The starting design is a nanobody of 114 residues, modelled against a largely helical face of a bacteriocin immunity protein from Streptococcus.

Starting design: QVQLVETGGGLVQPGGSLRLSCTASGFTYDINFGTWYRQAPGKQRELVAVILSSPGRTNYTDSVRGRFTISRDNTKNMVYLQMNSLKPEDTAVYYCNVGLTKSWGQGTQVTVSS

Target: MMLSLNNRDNMLEQIYDLILDSDISDAEREIFLEAKKQLENNSDYLYVVSNLKTSLSPLALQFKLSKKTLHFYGELQKQFPVKDKLWRPGGIFF

Predicted starting complex, target first:
Amino acid sequence: MMLSLNNRDNMLEQIYDLILDSDISDAEREIFLEAKKQLENNSDYLYVVSNLKTSLSPLALQFKLSKKTLHFYGELQKQFPVKDKLWRPGGIFF
Amino acid sequence: QVQLVETGGGLVQPGGSLRLSCTASGFTYDINFGTWYRQAPGKQRELVAVILSSPGRTNYTDSVRGRFTISRDNTKNMVYLQMNSLKPEDTAVYYCNVGLTKSWGQGTQVTVSS
């Protein structure tokens, strides 16, 4: 399955796979469990995306993301780019 | 406050089976997530199995895949681990978690003697 995050069902499928992954950390799994709850409760989609980016950013800065989560985080950044890049040199968000 | 009690451990011969149970109390909201971990002497705690009750999916660490089955009784807030074809390397203290709480139970000892 191609990683396409433009679709709520595709996002949710990716979130399920991440939650079930045996190699991600408990901190990563907690972030994805919250995203699952938000998506299943029909929260605003861009709000869910924003929360994911904000929650994963500290772990990315600390080099604590697993390979699978790092790939997902990269896709999230690529498919939902921030408009104002002058404020965030290097692309790390908190 | 969540309290977790693991039961069902014991001494078993290689090839035998055990069924572990995890009882959660003090928990007041529906959780559709459960995990089992294990820790052998001198080793770090490792994930063994994970379940999402919605959408009804599971996963396992490679060393137990095909031998262990995680399940959950949503009506009782219980998580189970059926362990078949047990091997000496499965010897460990087994711990559950039903909501990624920071609290851990005492665990239950599984010993597989060769």

Numbering runs sequentially along each chain, with no antibody scheme. The binder's CDR2 loop covers target Tyr16, Ile19 and Leu20, while CDR1 and CDR3 meet around target Leu33. Salt bridges to target Glu13 and Glu30 flank these contacts. All structures and binding changes here come from a computational assessment of predicted interfaces, not from measurement.

Would the binder hold on more firmly with F33V/R57N/N59P/K102N? Its Phe33 rests on target Ile19, Arg29 and Leu33, its Arg57 and Lys102 form the flanking salt bridges, and its Asn59 hydrogen-bonds to the backbone of target Leu20. No, the predicted hold is far weaker. No reliable pose emerges, plausibly because so many anchors go at once.

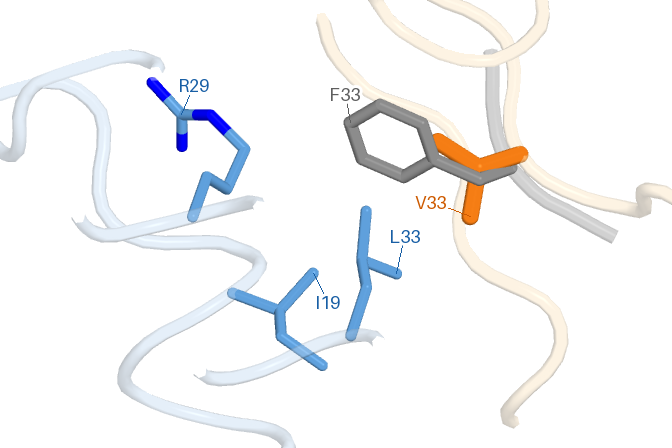
F33V beside target Ile19, Arg29 and Leu33, with the old side chain gray, the new one orange and target residues blue. The close-ups each come from a single predicted structure, whose polar contacts are dashed; the text counts only contacts that most of the models share.

Would ordering F33W/P55L/R57V/T58M give you a better binder? Besides Phe33 and Arg57, this candidate replaces binder Pro55, which lies against target Tyr16, and binder Thr58, which grazes target Leu20. No, it is predicted to be far worse. Its placement is uncertain, but crowding by tryptophan and the missing salt bridge could both contribute.

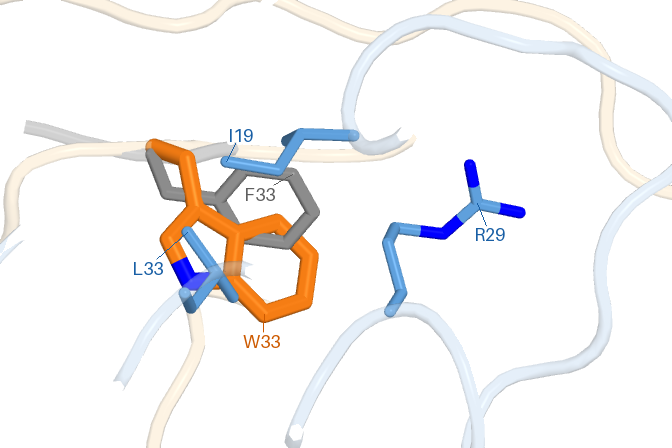
F33W beside target Ile19, Arg29 and Leu33.

Consider S54I/R57G. Binder Ser54 hydrogen-bonds through its backbone to target Lys36, and binder Arg57 reaches target Glu13 across Leu20. Does the pair raise, lower or preserve predicted binding? It lowers it sharply, leaving no dependable pose. Glycine offers neither arginine's charge nor its long packing surface, a likely cost, though S54I may share the blame.

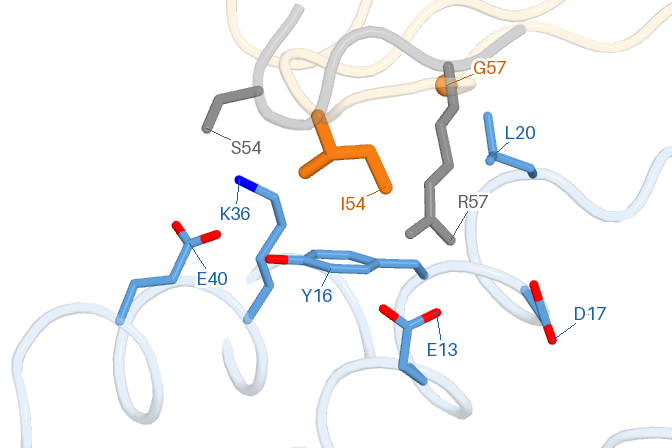
R57G and S54I near target Glu13, Leu20 and Lys36.

Could L52G/L100G cost the binder some grip? Its Leu52 nestles among target Tyr16, Ile19, Leu20 and Lys36, and its Leu100 meets target Glu30 and Leu33. Yes, the modelled grip loosens, and the binder cannot be placed with confidence. Two glycines probably remove useful nonpolar surface and make the loops floppier.

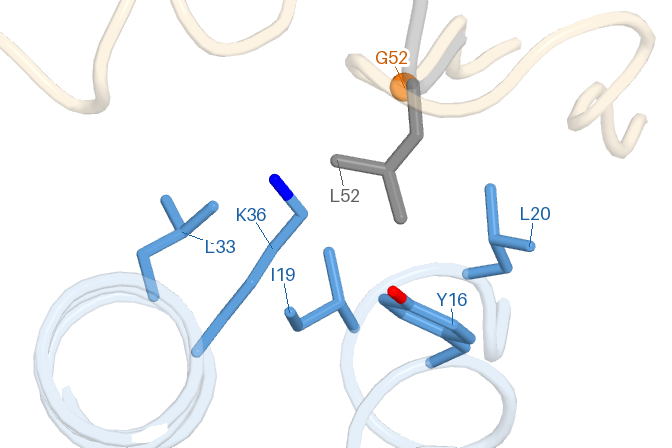
L52G among target Tyr16, Ile19, Leu20, Leu33 and Lys36.

Does F33N, which removes the ring lying on target Ile19, Arg29 and Leu33, make a weaker binder? Not weaker, just about equivalent in the prediction, and the edit is not kept. Binder Asn33 touches only target Leu33, but framework Tyr37 gains contacts with target Asp26 and Arg29, and framework Leu47 also reaches that arginine. These may compensate.

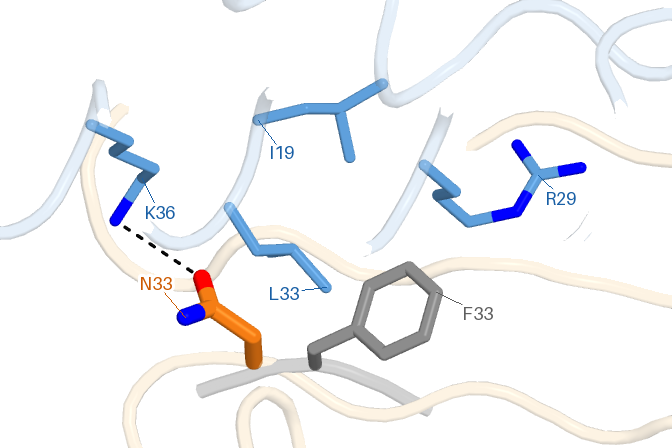
F33N beside target Ile19, Arg29, Leu33 and Lys36.

Does R57D/N59D bring stronger binding than the working design, where these positions pair with target Glu13 and hold target Leu20? No, computed binding weakens greatly, with no settled pose. The nearby target surface carries Glu13, Asp17 and Asp21, so two more negative charges would probably be repelled.

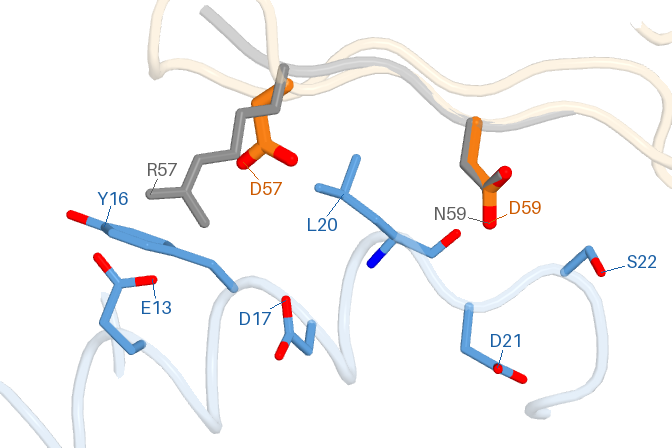
R57D and N59D near target Glu13, Asp17, Leu20 and Asp21.

With N32E/L52I, would the binder hold more firmly? Its Asn32 only brushes target Lys36, while its Leu52 sits on the nonpolar patch around target Leu20. Yes, the predicted hold is firmer, and this becomes the working design. Binder Ile52 keeps target Tyr16 and Leu20, and binder Glu32 still only skims target Lys36. Charge attraction or isoleucine's shape might help, but the contacts do not explain the gain.

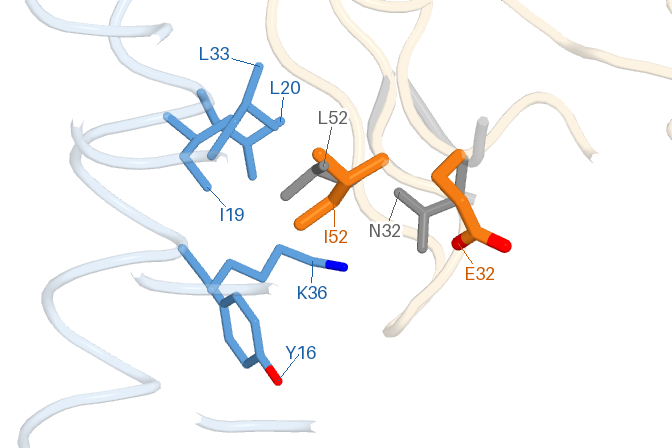
L52I and N32E near target Tyr16, Ile19, Leu20 and Lys36.

Would F33V/V50Y/S54Q/T58F give you a better binder than you now have? Binder Val50 presses on target Leu20, which binder Thr58 grazes, while binder Phe33 and Ser54 reach target Leu33 and Lys36. No, a much worse one is predicted. Without a trustworthy pose the cause is unclear, though tyrosine may not fit valine's space.

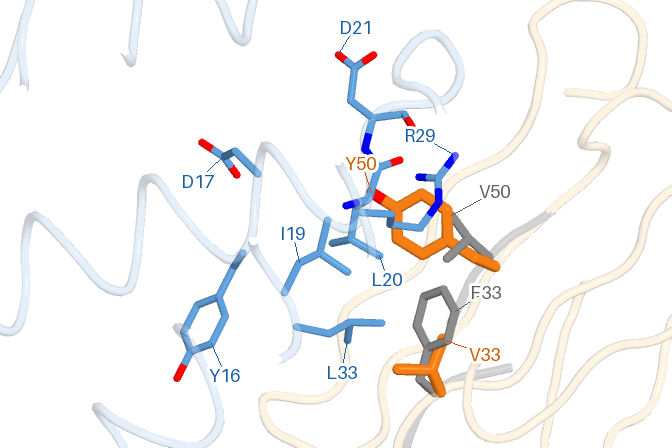
F33V and V50Y near target Ile19, Leu20, Arg29 and Leu33.

Take I52E/S54D, where binder Ile52 covers target Tyr16 and Leu20 and binder Ser54 bonds to target Lys36. Does predicted binding rise, fall or hold? It falls steeply, and no convincing pose remains. Burying a carboxylate against nonpolar side chains is costly, which may account for part of the loss.

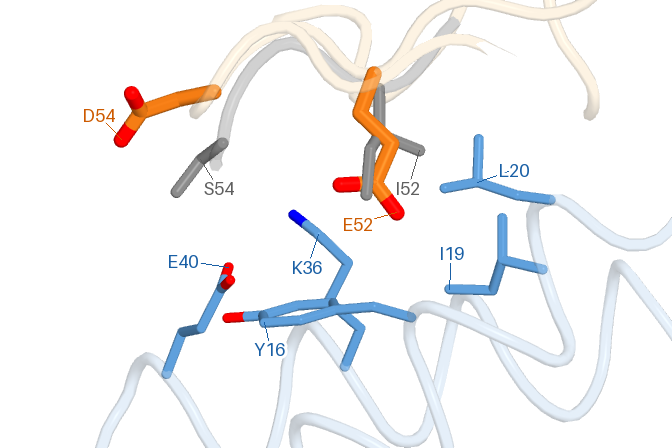
I52E and S54D near target Tyr16, Leu20, Lys36 and Glu40.

Could E32D/S54G/P55I/G99D loosen the grip? Binder Glu32 and Ser54 lie by target Lys36, binder Pro55 meets target Tyr16, and binder Gly99 has no lasting contact. No, the modelled grip stays about the same, so the working design stands. Binder Asp32, Asp99 and Arg57 gain salt bridges to target Lys36, Lys37 and Asp17, respectively, and binder Ile55 keeps the tyrosine contact. However, the backbone bond at 54 disappears and Asp32 sits near target Glu40, which may cancel the gains.

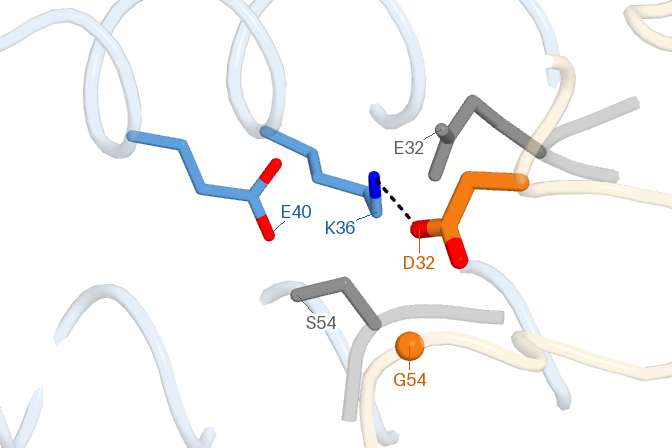
E32D and S54G near target Lys36 and Glu40.

Might N59W/L100Y make a weaker binder, given that binder Asn59 bonds to the backbone of target Leu20 and binder Leu100 rests on target Glu30 and Leu33? Yes, a far weaker one is predicted. Binder Trp59 touches target Leu20 and Ser22 without the hydrogen bond, binder Tyr100 keeps only target Glu30, and binder Ile52 loses target Leu20. The larger rings seem to disturb the fit.

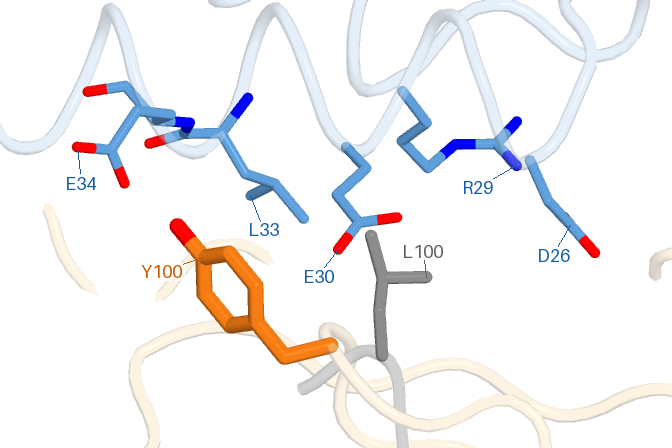
L100Y near target Asp26, Arg29, Glu30 and Leu33.

Does F33L, a smaller hydrophobic side chain in place of the ring on target Ile19, Arg29 and Leu33, strengthen binding? Yes, stronger binding is predicted, and the edit joins the working design. The new leucine contacts just target Leu33. Perhaps it fits with less strain, since the contacts alone show no advantage.

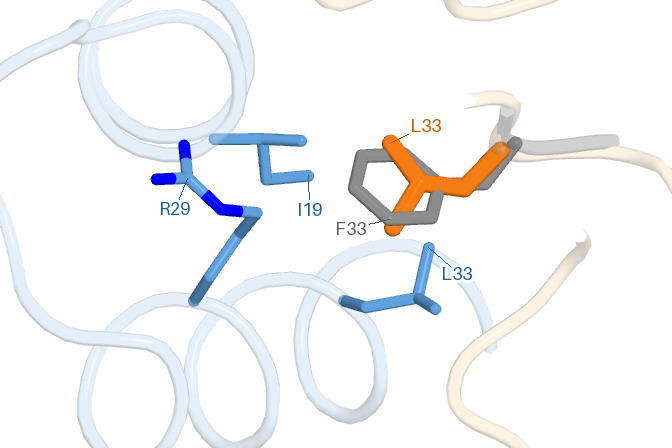
F33L beside target Ile19, Arg29 and Leu33.

If L33H replaced that leucine where it meets target Leu33, would the hold be firmer? No, the computed hold is less firm. Histidine keeps the contact, but binder Glu32 loses a salt bridge that the working design makes to target Lys36, and binder Leu100 leaves target Glu30. A polar ring here may unsettle its neighbours.

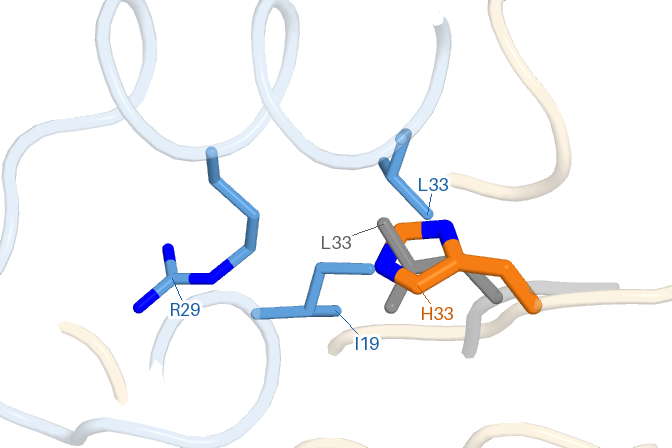
L33H beside target Ile19, Arg29 and Leu33.

Would ordering I51M/L100A get you a better binder? Binder Ile51 hardly reaches target Leu20, while binder Leu100 now leans on target Arg29 and Glu30. No, an equivalent one is predicted, and it is set aside. Binder Ala100 makes no stable contact, but binder Thr101 picks up target Asp26, suggesting that CDR3 can adjust to losing its leucine.

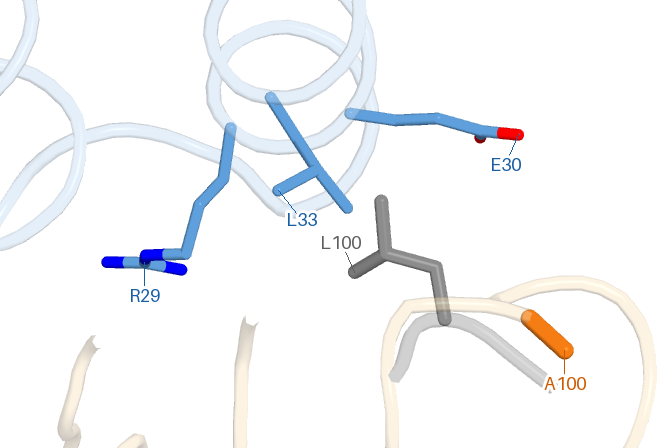
L100A near target Arg29, Glu30 and Leu33.

Consider D30T, at a CDR1 position with no persistent target contact. Does it raise, lower or preserve binding? It raises predicted binding and is carried forward. Binder Thr30 stays clear of the target too, so contacts offer no explanation. An effect on loop shape or overall charge is possible.

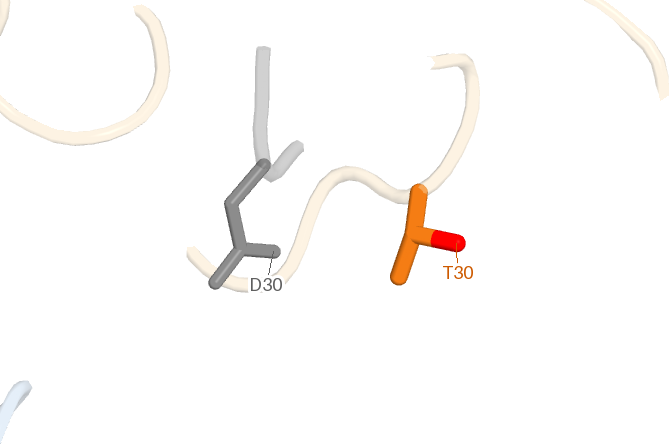
D30T, with no target residue close enough to draw.

Could P55E cost some grip where the binder's proline lies against target Tyr16? Yes, the predicted grip loosens greatly. Glutamate still touches the tyrosine, binder Ser54 trades its backbone bond to target Lys36 for another hydrogen bond, and CDR1 even gains contacts. That hardly explains the loss, but a charge may be unwelcome on this aromatic surface.

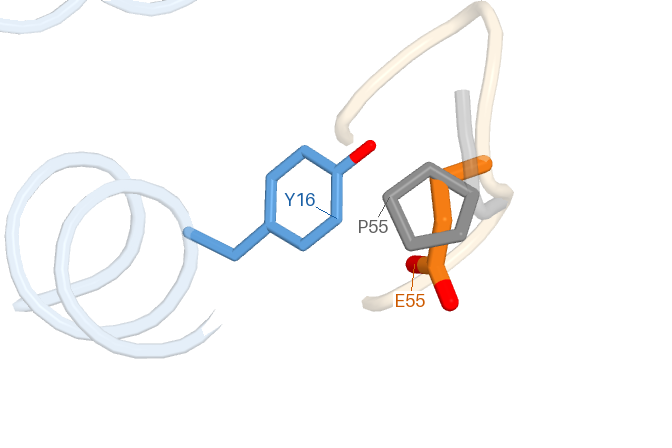
P55E beside target Tyr16.

Is L33P/I52Y/T58Y/L100D a weaker binder? In order, the old residues touch target Leu33, the patch around target Tyr16, the edge of target Leu20, and target Arg29 and Glu30. Yes, it is predicted to be much weaker, and it docks differently. Binder Pro33 moves to target Tyr16, binder Tyr52 hydrogen-bonds to target Glu13 and Asp17, and the other two lose touch. The new bonds apparently cannot replace the original packing.

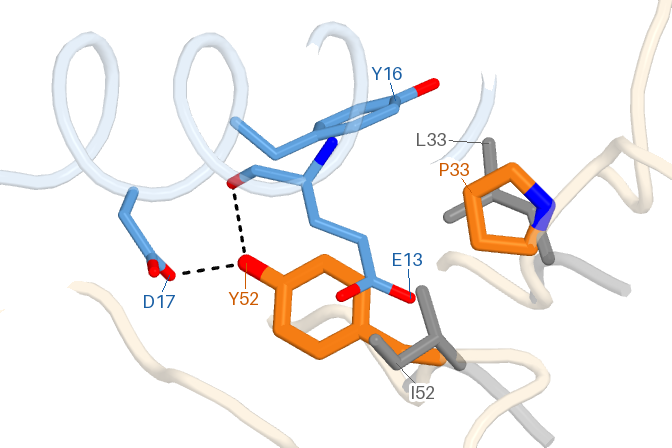
I52Y and L33P near target Glu13, Tyr16 and Asp17.

Does L33P alone, replacing the leucine against target Leu33, bring stronger binding than the working design? No, modelled binding weakens severely. Proline still touches that residue, so the cause may lie in the backbone, where its ring restricts the shape of CDR1 and removes a hydrogen-bond donor.

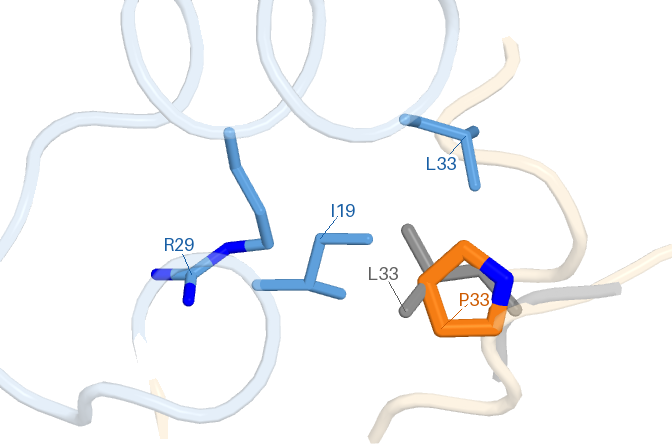
L33P beside target Ile19, Arg29 and Leu33.

Would the binder hold more firmly with S53P/P55I/G99D/T101L? Its Ser53 and Thr101 have no regular partner, its Pro55 meets target Tyr16, and its Gly99 grazes target Leu33. Yes, a firmer hold is predicted, and all four edits are kept. Binder Ile55 stays on the tyrosine, and binder Asp99 brushes target Leu33 and Lys37. Binder Leu33 and Ile52 gain target Ile19, and binder Glu32 gains target Lys37. Fuller packing may outweigh the loss of binder Ser54's backbone bond, though no single edit can take the credit.

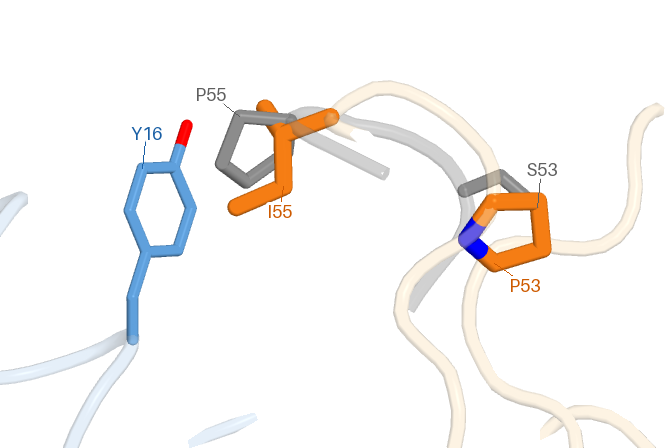
P55I and S53P near target Tyr16.

This candidate is the best overall. It carries D30T/N32E/F33L/L52I/S53P/P55I/G99D/T101L and is predicted to bind far better than the start, with a confidently modelled interface.

Final design: QVQLVETGGGLVQPGGSLRLSCTASGFTYTIELGTWYRQAPGKQRELVAVIIPSIGRTNYTDSVRGRFTISRDNTKNMVYLQMNSLKPEDTAVYYCNVDLLKSWGQGTQVTVSS

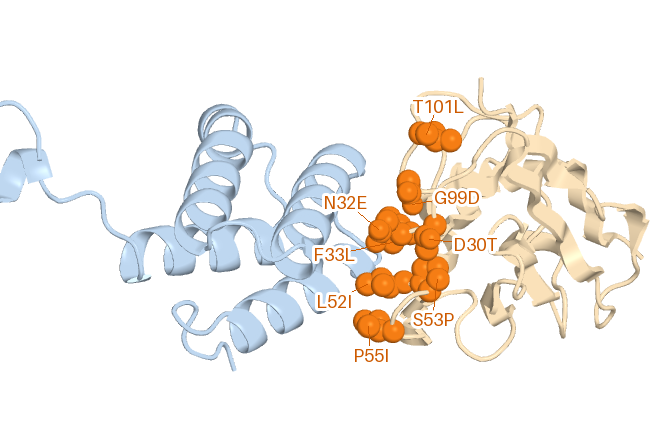
The final complex, with the target pale blue, the binder pale orange and side chains that differ from the start as orange spheres.

What, then, does this target want? The predictions favor moderately sized aliphatic side chains over its Tyr16, Ile19, Leu20 and Leu33, supplied by binder Leu33, Val50, Ile52 and Ile55. At binder position 33, leucine does better than phenylalanine, histidine or proline. Binder Leu100 adds packing but appears more dispensable.

Around that core, the predictions favor complementary polar groups. Binder Arg57 pairs with target Glu13 and Asp17, binder Lys102 with target Glu30, and binder Glu32 with target Lys36. Binder Asn59 hydrogen-bonds to the backbone of target Leu20, and binder Tyr37 to target Asp26. Every candidate replacing Arg57 or Asn59 fares far worse, although always alongside other edits.

The predictions argue against proline at binder position 33 and glutamate at 55. Less certainly, because those edits come in groups, they argue against acids at 52, 57 and 59, large rings at 50, 52 and 59, and glycine at 52 or 57. They also favor threonine over aspartate at 30, so positions outside the contact surface deserve attention too.